The binder covers a mostly helical surface of Immunity protein 30 from Dysgonomonas macrotermitis, where aromatic and aliphatic side chains lie among polar and charged ones. It is a nanobody (VHH) of 126 residues, and it meets this surface with all three CDR loops and part of its framework.

Target sequence: MTIEELINEYKQMTYVCSLIDYADMETVEQNNQAVNRMYEIIELIRNRKEKDEILEFSKLLDIEENRTDIWVAVQILEMLEVDNDTEEKALRIIKKDAETSTGMKYWLEDYSRKKDL

Starting nanobody: QVQLVESGGGLVQPGGSLRLSCAASGSDFRRSVMGWYRQAPGKQRELVAHIITVPQFNYADSVKGRFTISRDNAKNTVYLQMNSLKPEDTAVYYCNEVPISDWSPDWYDVSGYSSWGQGTQVTVSS

A model of the two together, with the target as the first chain:
Amino acid sequence: MTIEELINEYKQMTYVCSLIDYADMETVEQNNQAVNRMYEIIELIRNRKEKDEILEFSKLLDIEENRTDIWVAVQILEMLEVDNDTEEKALRIIKKDAETSTGMKYWLEDYSRKKDL
Amino acid sequence: QVQLVESGGGLVQPGGSLRLSCAASGSDFRRSVMGWYRQAPGKQRELVAHIITVPQFNYADSVKGRFTISRDNAKNTVYLQMNSLKPEDTAVYYCNEVPISDWSPDWYDVSGYSSWGQGTQVTVSS
């Protein structure tokens, strides 16, 4: 699959995740499949090790729809080697989300400790 | 074989705080839903919080705003930060791990697909 096809599929997966309703088992099953597919996509990008593809994927940091920027920010910081500018952009997005998400606040604190090592 | 070890329980006064930890080994931690459950004497085990993945957190109504689940994928560890503790929070707290593909909101009632730790006692009393 091309990087463009992987990016389009990742965006579709964030849309699927946005529909989750814990009272509706079908939406939960769809969310779970989408989360696994997003991990598969990021692993494919990581294993191909193409800097241009990583930069192209990282443009999803500009997409606020369906919390795509949050998903991408977390996954690129956990799974990919990105340049300083991309890392700083991802961290700014996460810091903003952490203002209303205590779980993201704790994730950010743990990330900062690991980076200092 | 998945092994889960809870820690961080103890005796605390009402309004106090505790941080529980659950270390996992032998699993694909990143692709697992991690959850915290609790069981008071004579009651059924009930969901406290779960995390499907880092941006997807969910909580029982009784703990919203007081408890926070988080995970550190690099350390294979899930946490439960418990603030503003009440006597009603007194229970044994268990973590569990379920592959994302197998997880559902009522999973704790369906055996065979989840791993549990031994539990850690939390006691809230004056």

All structures and binding effects described here are predicted by computation, and none has been measured at the bench. Residues are numbered sequentially along each chain, not by an antibody scheme. Every swap is in the nanobody, and each mutant is made from and compared with the template, meaning the best design so far.

At the start, CDR1 lies by the target's Y39 and E43. CDR2 runs from the target's Y22 across W71, V74 and M104, while CDR3 covers its M25, V28, N32 and N36.

The mutant H50T+T53E scores about level with the starting design. Both swaps are in CDR2. H50 rests against the target's Y22, whereas the smaller threonine finds no lasting partner. At position 53, glutamate keeps threonine's hydrogen bond to the target's Y39 and its contact with W71, but leaves V35 and brings a negative charge near E78. The binder's R30 also gains a backbone hydrogen bond to the target's Y39. Gains and losses may cancel, and neither swap is kept.

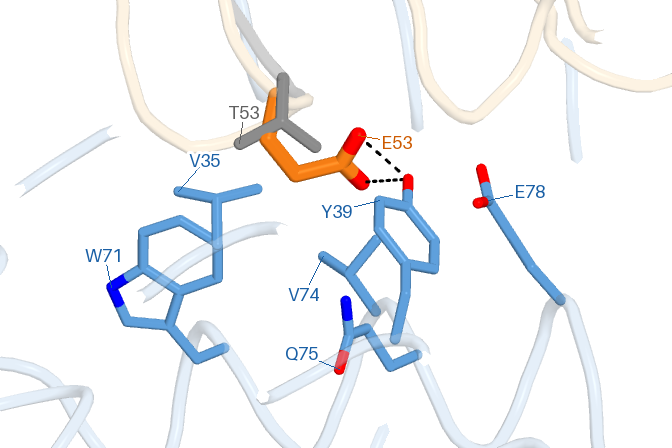
T53E, with the old side chain in gray, the new one in orange and target residues, including V35, Y39, W71 and E78, in blue. In every panel, a dashed line is a polar contact in that particular model; the text goes by what most predictions agree on, which may be fewer bonds.

With F57Q+I100T, computed binding goes down sharply. F57 in CDR2 lies against the target's G103 and M104, but glutamine only grazes G103 and Y22. In CDR3, threonine retains I100's backbone hydrogen bond to the target's N32 and loses its contact with N36. The binder's T53 also loses its hydrogen bond to the target's Y39. Both swaps replace a hydrophobic side chain with a smaller, polar one, so poorer surface coverage is a plausible cause, though the blame cannot be divided. The template stays as it is.

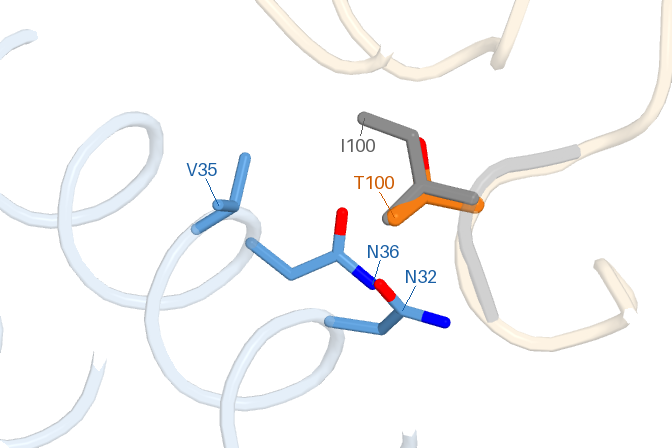
Position 100 in the I100T swap, beside the target's N32, V35 and N36.

T53S+I100R is predicted to boost binding. Serine at CDR2 position 53 stays against the target's W71 but gives up V35 and the hydrogen bond to Y39. Arginine at CDR3 position 100 keeps isoleucine's contacts, extends to the target's V35 and forms a hydrogen bond with N36. Its long stem and polar tip seem well matched to a helix face that mixes valine with asparagines. New salt bridges also join the binder's R19 and R31 to the target's D110 and E40, respectively. The credit belongs to the pair, which becomes the new template.

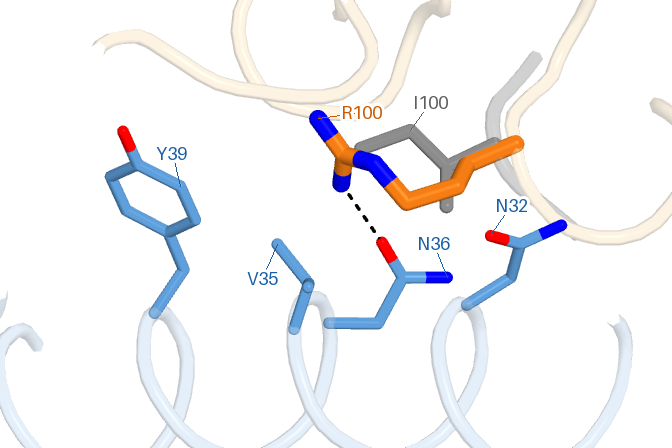
The I100R swap near N32, V35, N36 and Y39 of the target.

R100K+D106G scores far below that template. The mutant cannot be placed on the target with confidence, so there are no new contacts to interpret. Of these CDR3 residues, R100 is hydrogen-bonded to the target's N32 and N36, while D106 only brushes M25. Lysine keeps the charge without arginine's broad hydrogen-bonding group, and glycine could loosen the loop, but both explanations are conjecture. The pair is dropped.

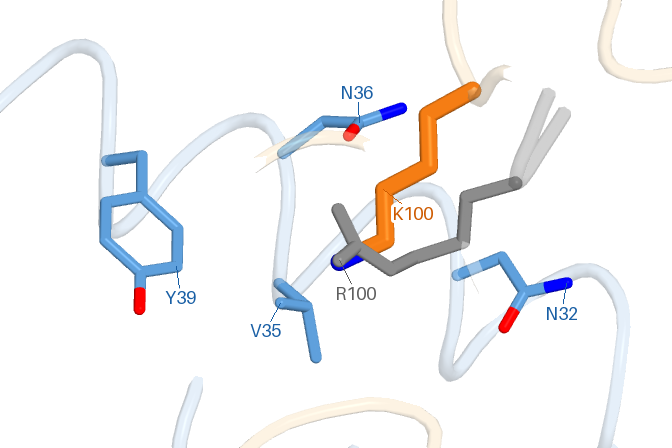
R100K, shown with target residues N32, V35, N36 and Y39.

At the same positions, R100L+D106E is predicted to be harmless, though no improvement. Leucine loses arginine's hydrogen bonds but still covers the target's N32, V35 and N36, and adds Y39. Glutamate at 106 has no consistent contact. Nearby, the binder's S53 gains a hydrogen bond to the target's Y39, while its I52 and P105 leave Y22. The new contacts may offset the lost ones in this combination, and the template is unchanged.

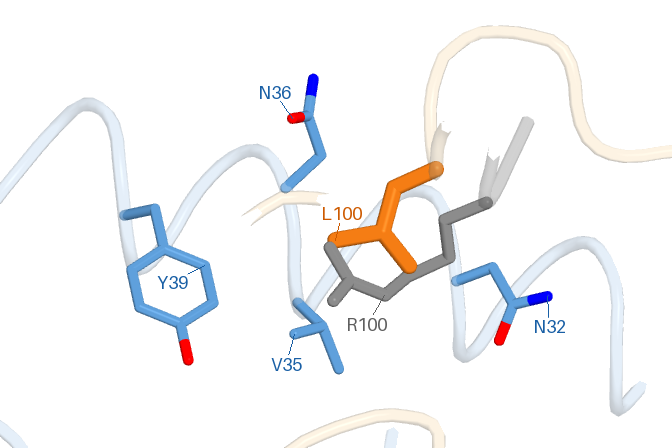
R100L and the surrounding target residues N32, V35, N36 and Y39.

The modelled interaction gets stronger with P55L. Proline at this CDR2 position touches the target's W71 and makes a backbone hydrogen bond to R67. Leucine gives up that bond but settles among the target's I70, W71, V74 and M104. A branched, nonpolar side chain probably fills this hydrophobic patch more completely than the compact proline ring. Because the swap is made alone, the gain is its own, and L55 joins the template.

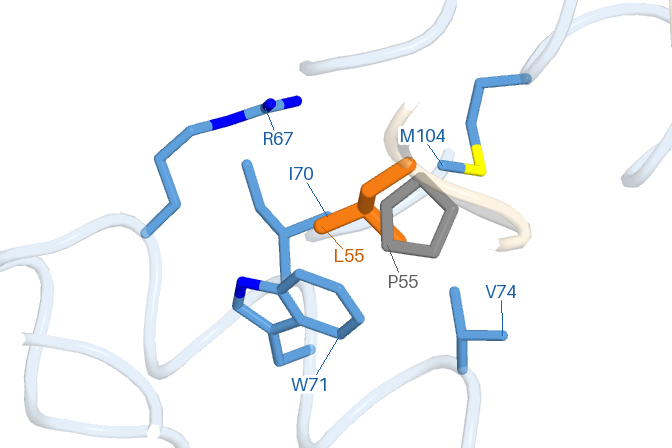
P55L among the target's R67, I70, W71, V74 and M104.

I52M+P105A is predicted to diminish binding. Methionine at CDR2 position 52 contacts the target's Y22, as isoleucine does. In CDR3, P105 sits against the target's Y22, M25 and V28, whereas alanine manages only a light touch on M25. The binder's R100 and W103 both lose their backbone hydrogen bonds to the target's N32. This suggests that proline both covers surface and holds the loop in shape, although methionine may share the blame. Neither swap is carried forward.

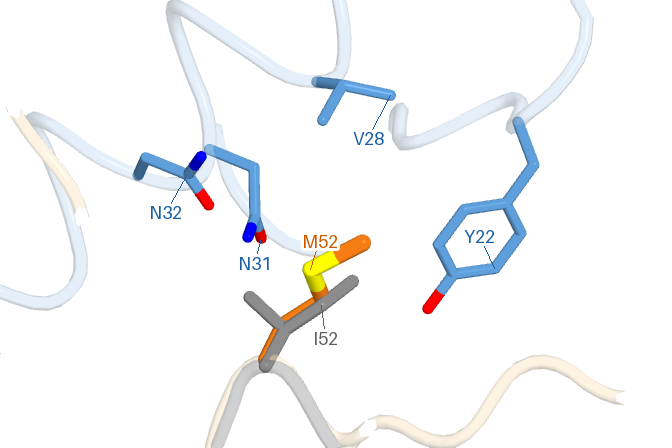
The I52M swap, with Y22, V28, N31 and N32 of the target.

L55Y makes the modelled interaction much weaker. In CDR2, tyrosine still meets the target's I70 and W71, and it lies along R67 and hydrogen-bonds to it, but leucine's contacts with V74 and M104 disappear. The larger, flat ring apparently fits this patch poorly. Proline also bonds to R67 and misses V74 and M104, so filling the hydrophobic patch seems to matter more than that polar contact. Leucine stays.

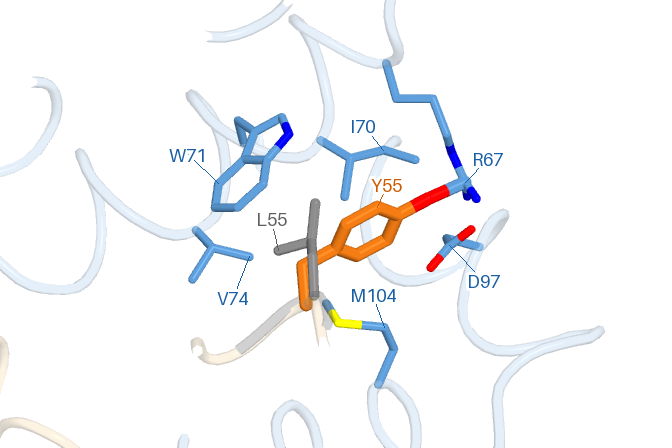
L55Y alongside target residues R67, I70, W71, V74 and M104.

For S104T, computed binding is essentially unchanged. Serine at this CDR3 position skims the target's M25 and V28, and threonine, with its extra methyl group, sits more firmly against M25. That small addition at the edge of the interface appears to count for little, and the template keeps serine.

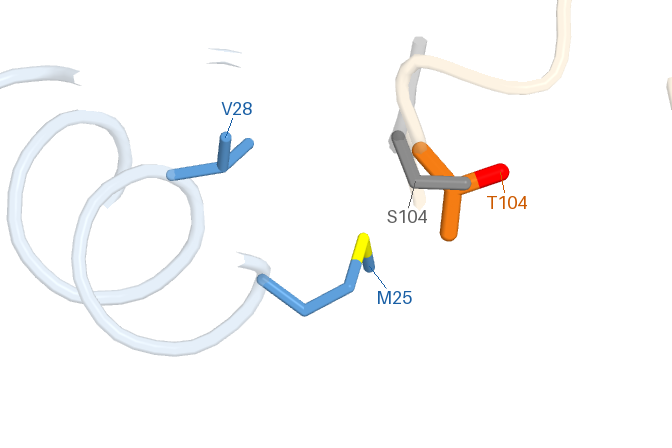
S104T next to the target's M25 and V28.

R30I+R100L scores below the template. Isoleucine at CDR1 position 30 touches the target's Y39 and M79, just as arginine does. Leucine in CDR3 still covers the target's N32, V35 and N36, but without hydrogen bonds and, this time, without reaching Y39. In the framework, D72 loses a salt bridge to the target's K114, and N73 loses a hydrogen bond to its Y39. The missing polar contacts may explain the decline, but this mutant alone cannot tell the two swaps apart. It is set aside.

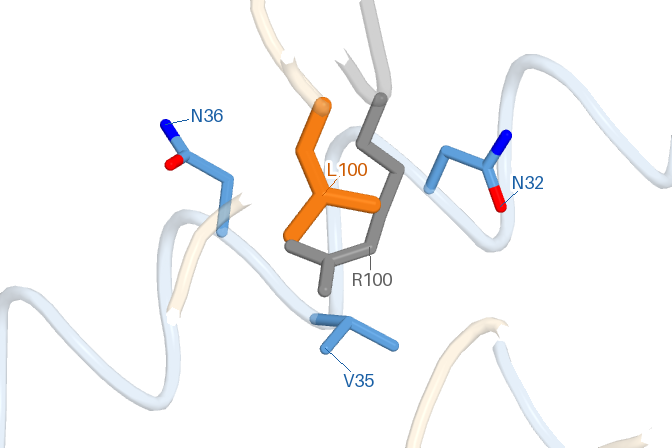
The R100L swap against N32, V35 and N36 of the target.

R100Y is predicted to be harmful. Tyrosine covers the same target residues as arginine, N32, V35 and N36, but makes neither the backbone hydrogen bond to N32 nor the bond to N36. Further along CDR3, W103 loses its own backbone bond to the target's N32, and P105 leaves Y22. The rigid ring seems to unsettle the way the loop sits, and arginine is retained.

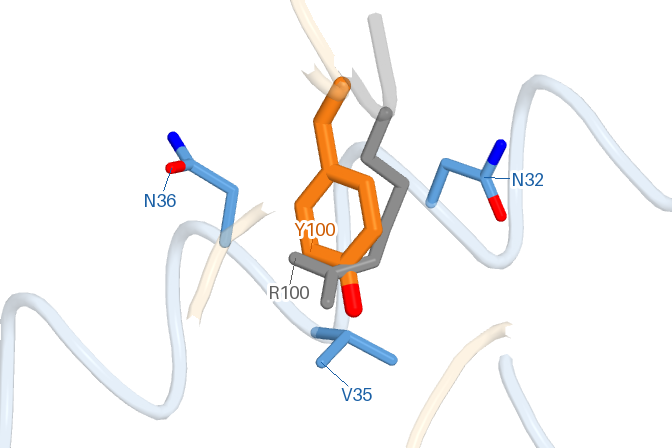
R100Y with the target's N32, V35 and N36.

R31D scores about the same as the template. This charge reversal in CDR1 removes a salt bridge to the target's E43, leaving aspartate in faint contact with N36. However, the binder's neighboring R30 takes up a salt bridge with that same glutamate, which may be why the loss costs so little. The swap is not adopted.

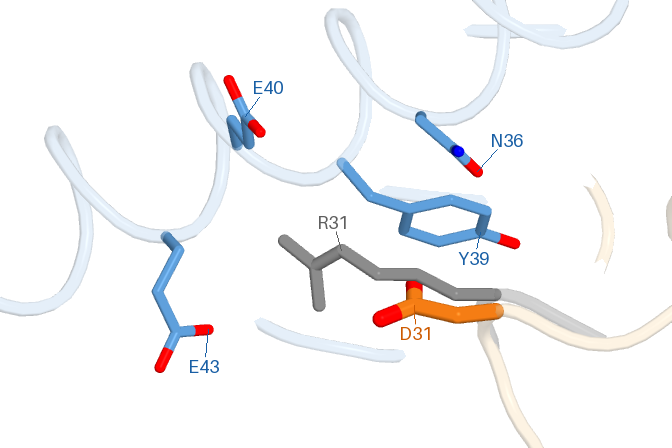
R31D near target residues N36, Y39, E40 and E43.

Computed binding goes down with Q56T. Glutamine in CDR2 hydrogen-bonds to the target's N31 and lies against W71. Threonine makes only glancing contact with these residues and with I20 and Y22. Although it too is polar, it is probably too short to reach N31 properly while covering the tryptophan. The template keeps Q56.

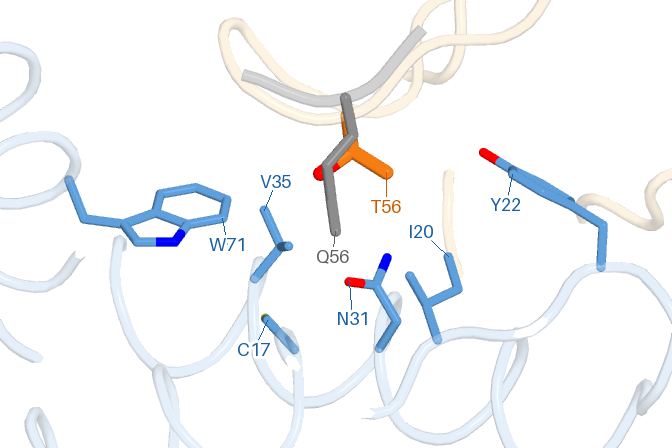
Q56T amid the target's I20, Y22, N31 and W71.

I52Q is predicted to diminish binding. Glutamine at this CDR2 position keeps isoleucine's contact with the target's Y22 and even adds a hydrogen bond to it, so the contacts do not explain the result. One possibility is that a β-branched, hydrophobic residue supports the loop better, which would also fit the lower score of the mutant carrying I52M. Isoleucine remains.

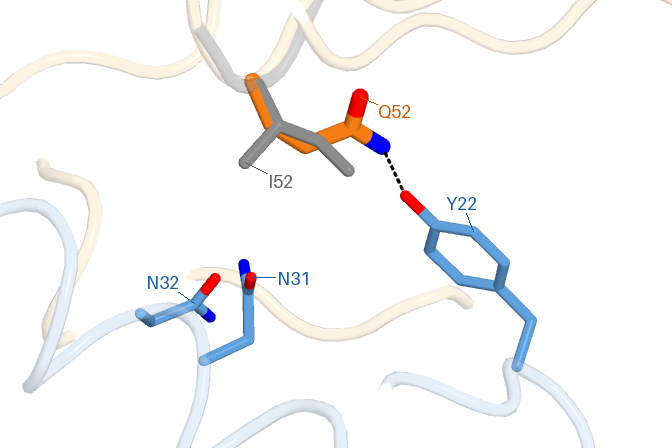
The I52Q swap beside Y22, N31 and N32 of the target.

On its own, R30I is predicted to be helpful. In CDR1, arginine lies against the target's Y39 and M79, while isoleucine touches only Y39. No contact is gained, so the reason is unclear, though a compact nonpolar side chain may sit more easily against the ring. The swap enters the template. Since R30I+R100L scores below the same parent, R100L is the likely liability in that pair, despite being tolerated alongside D106E in an earlier template.

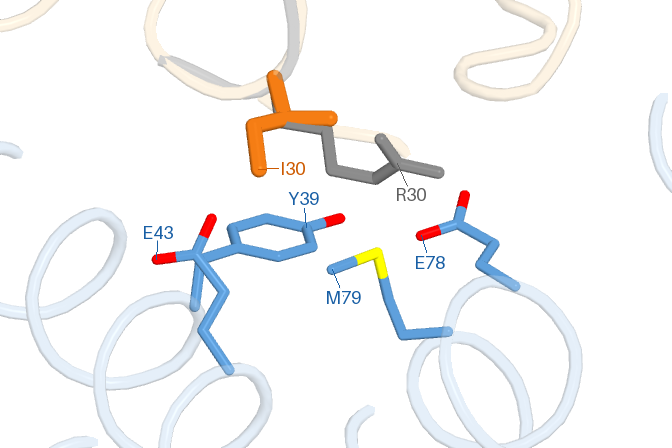
R30I with target residues Y39, E43, E78 and M79.

The best design overall carries R30I+T53S+P55L+I100R. It scores far above the starting nanobody, and its interface is predicted with confidence.

Final nanobody: QVQLVESGGGLVQPGGSLRLSCAASGSDFIRSVMGWYRQAPGKQRELVAHIISVLQFNYADSVKGRFTISRDNAKNTVYLQMNSLKPEDTAVYYCNEVPRSDWSPDWYDVSGYSSWGQGTQVTVSS

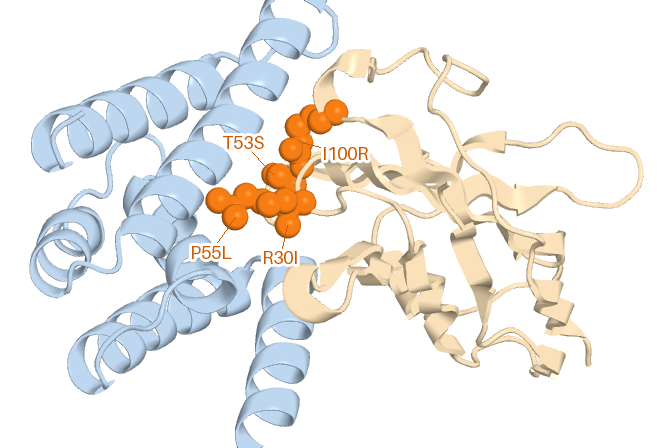
The whole final complex, with the target in pale blue, the binder in pale orange and the side chains that differ from the start as orange spheres.

Against this target, the predictions favor a CDR2 that fills the hydrophobic patch of I70, W71, V74 and M104. Leucine at binder position 55 does this best of the residues tried, next to V54. The binder's Q56 supplies a polar side chain long enough to reach the target's N31, and isoleucine is preferred at 52, against the target's Y22. In CDR3, they favor arginine at 100, introduced together with serine at 53, to lie along the target's V35 and hydrogen-bond to N32 and N36. The binder's W103 and P105 cover the target's Y22 and V28. In CDR1, isoleucine at 30 is preferred against the target's Y39, while binder positions 31 and 104 tolerate the swaps tried. The framework adds salt bridges from R19 and D72 to the target's D110 and K114.

The predictions argue against tyrosine at binder position 55 or 100, threonine at 56 and glutamine at 52. Leucine at 100 depends on its context, and F57Q+I100T, R100K+D106G and I52M+P105A are unfavorable as pairs. A new hydrogen bond is not enough to raise predicted binding, least of all when it comes at the cost of hydrophobic fit.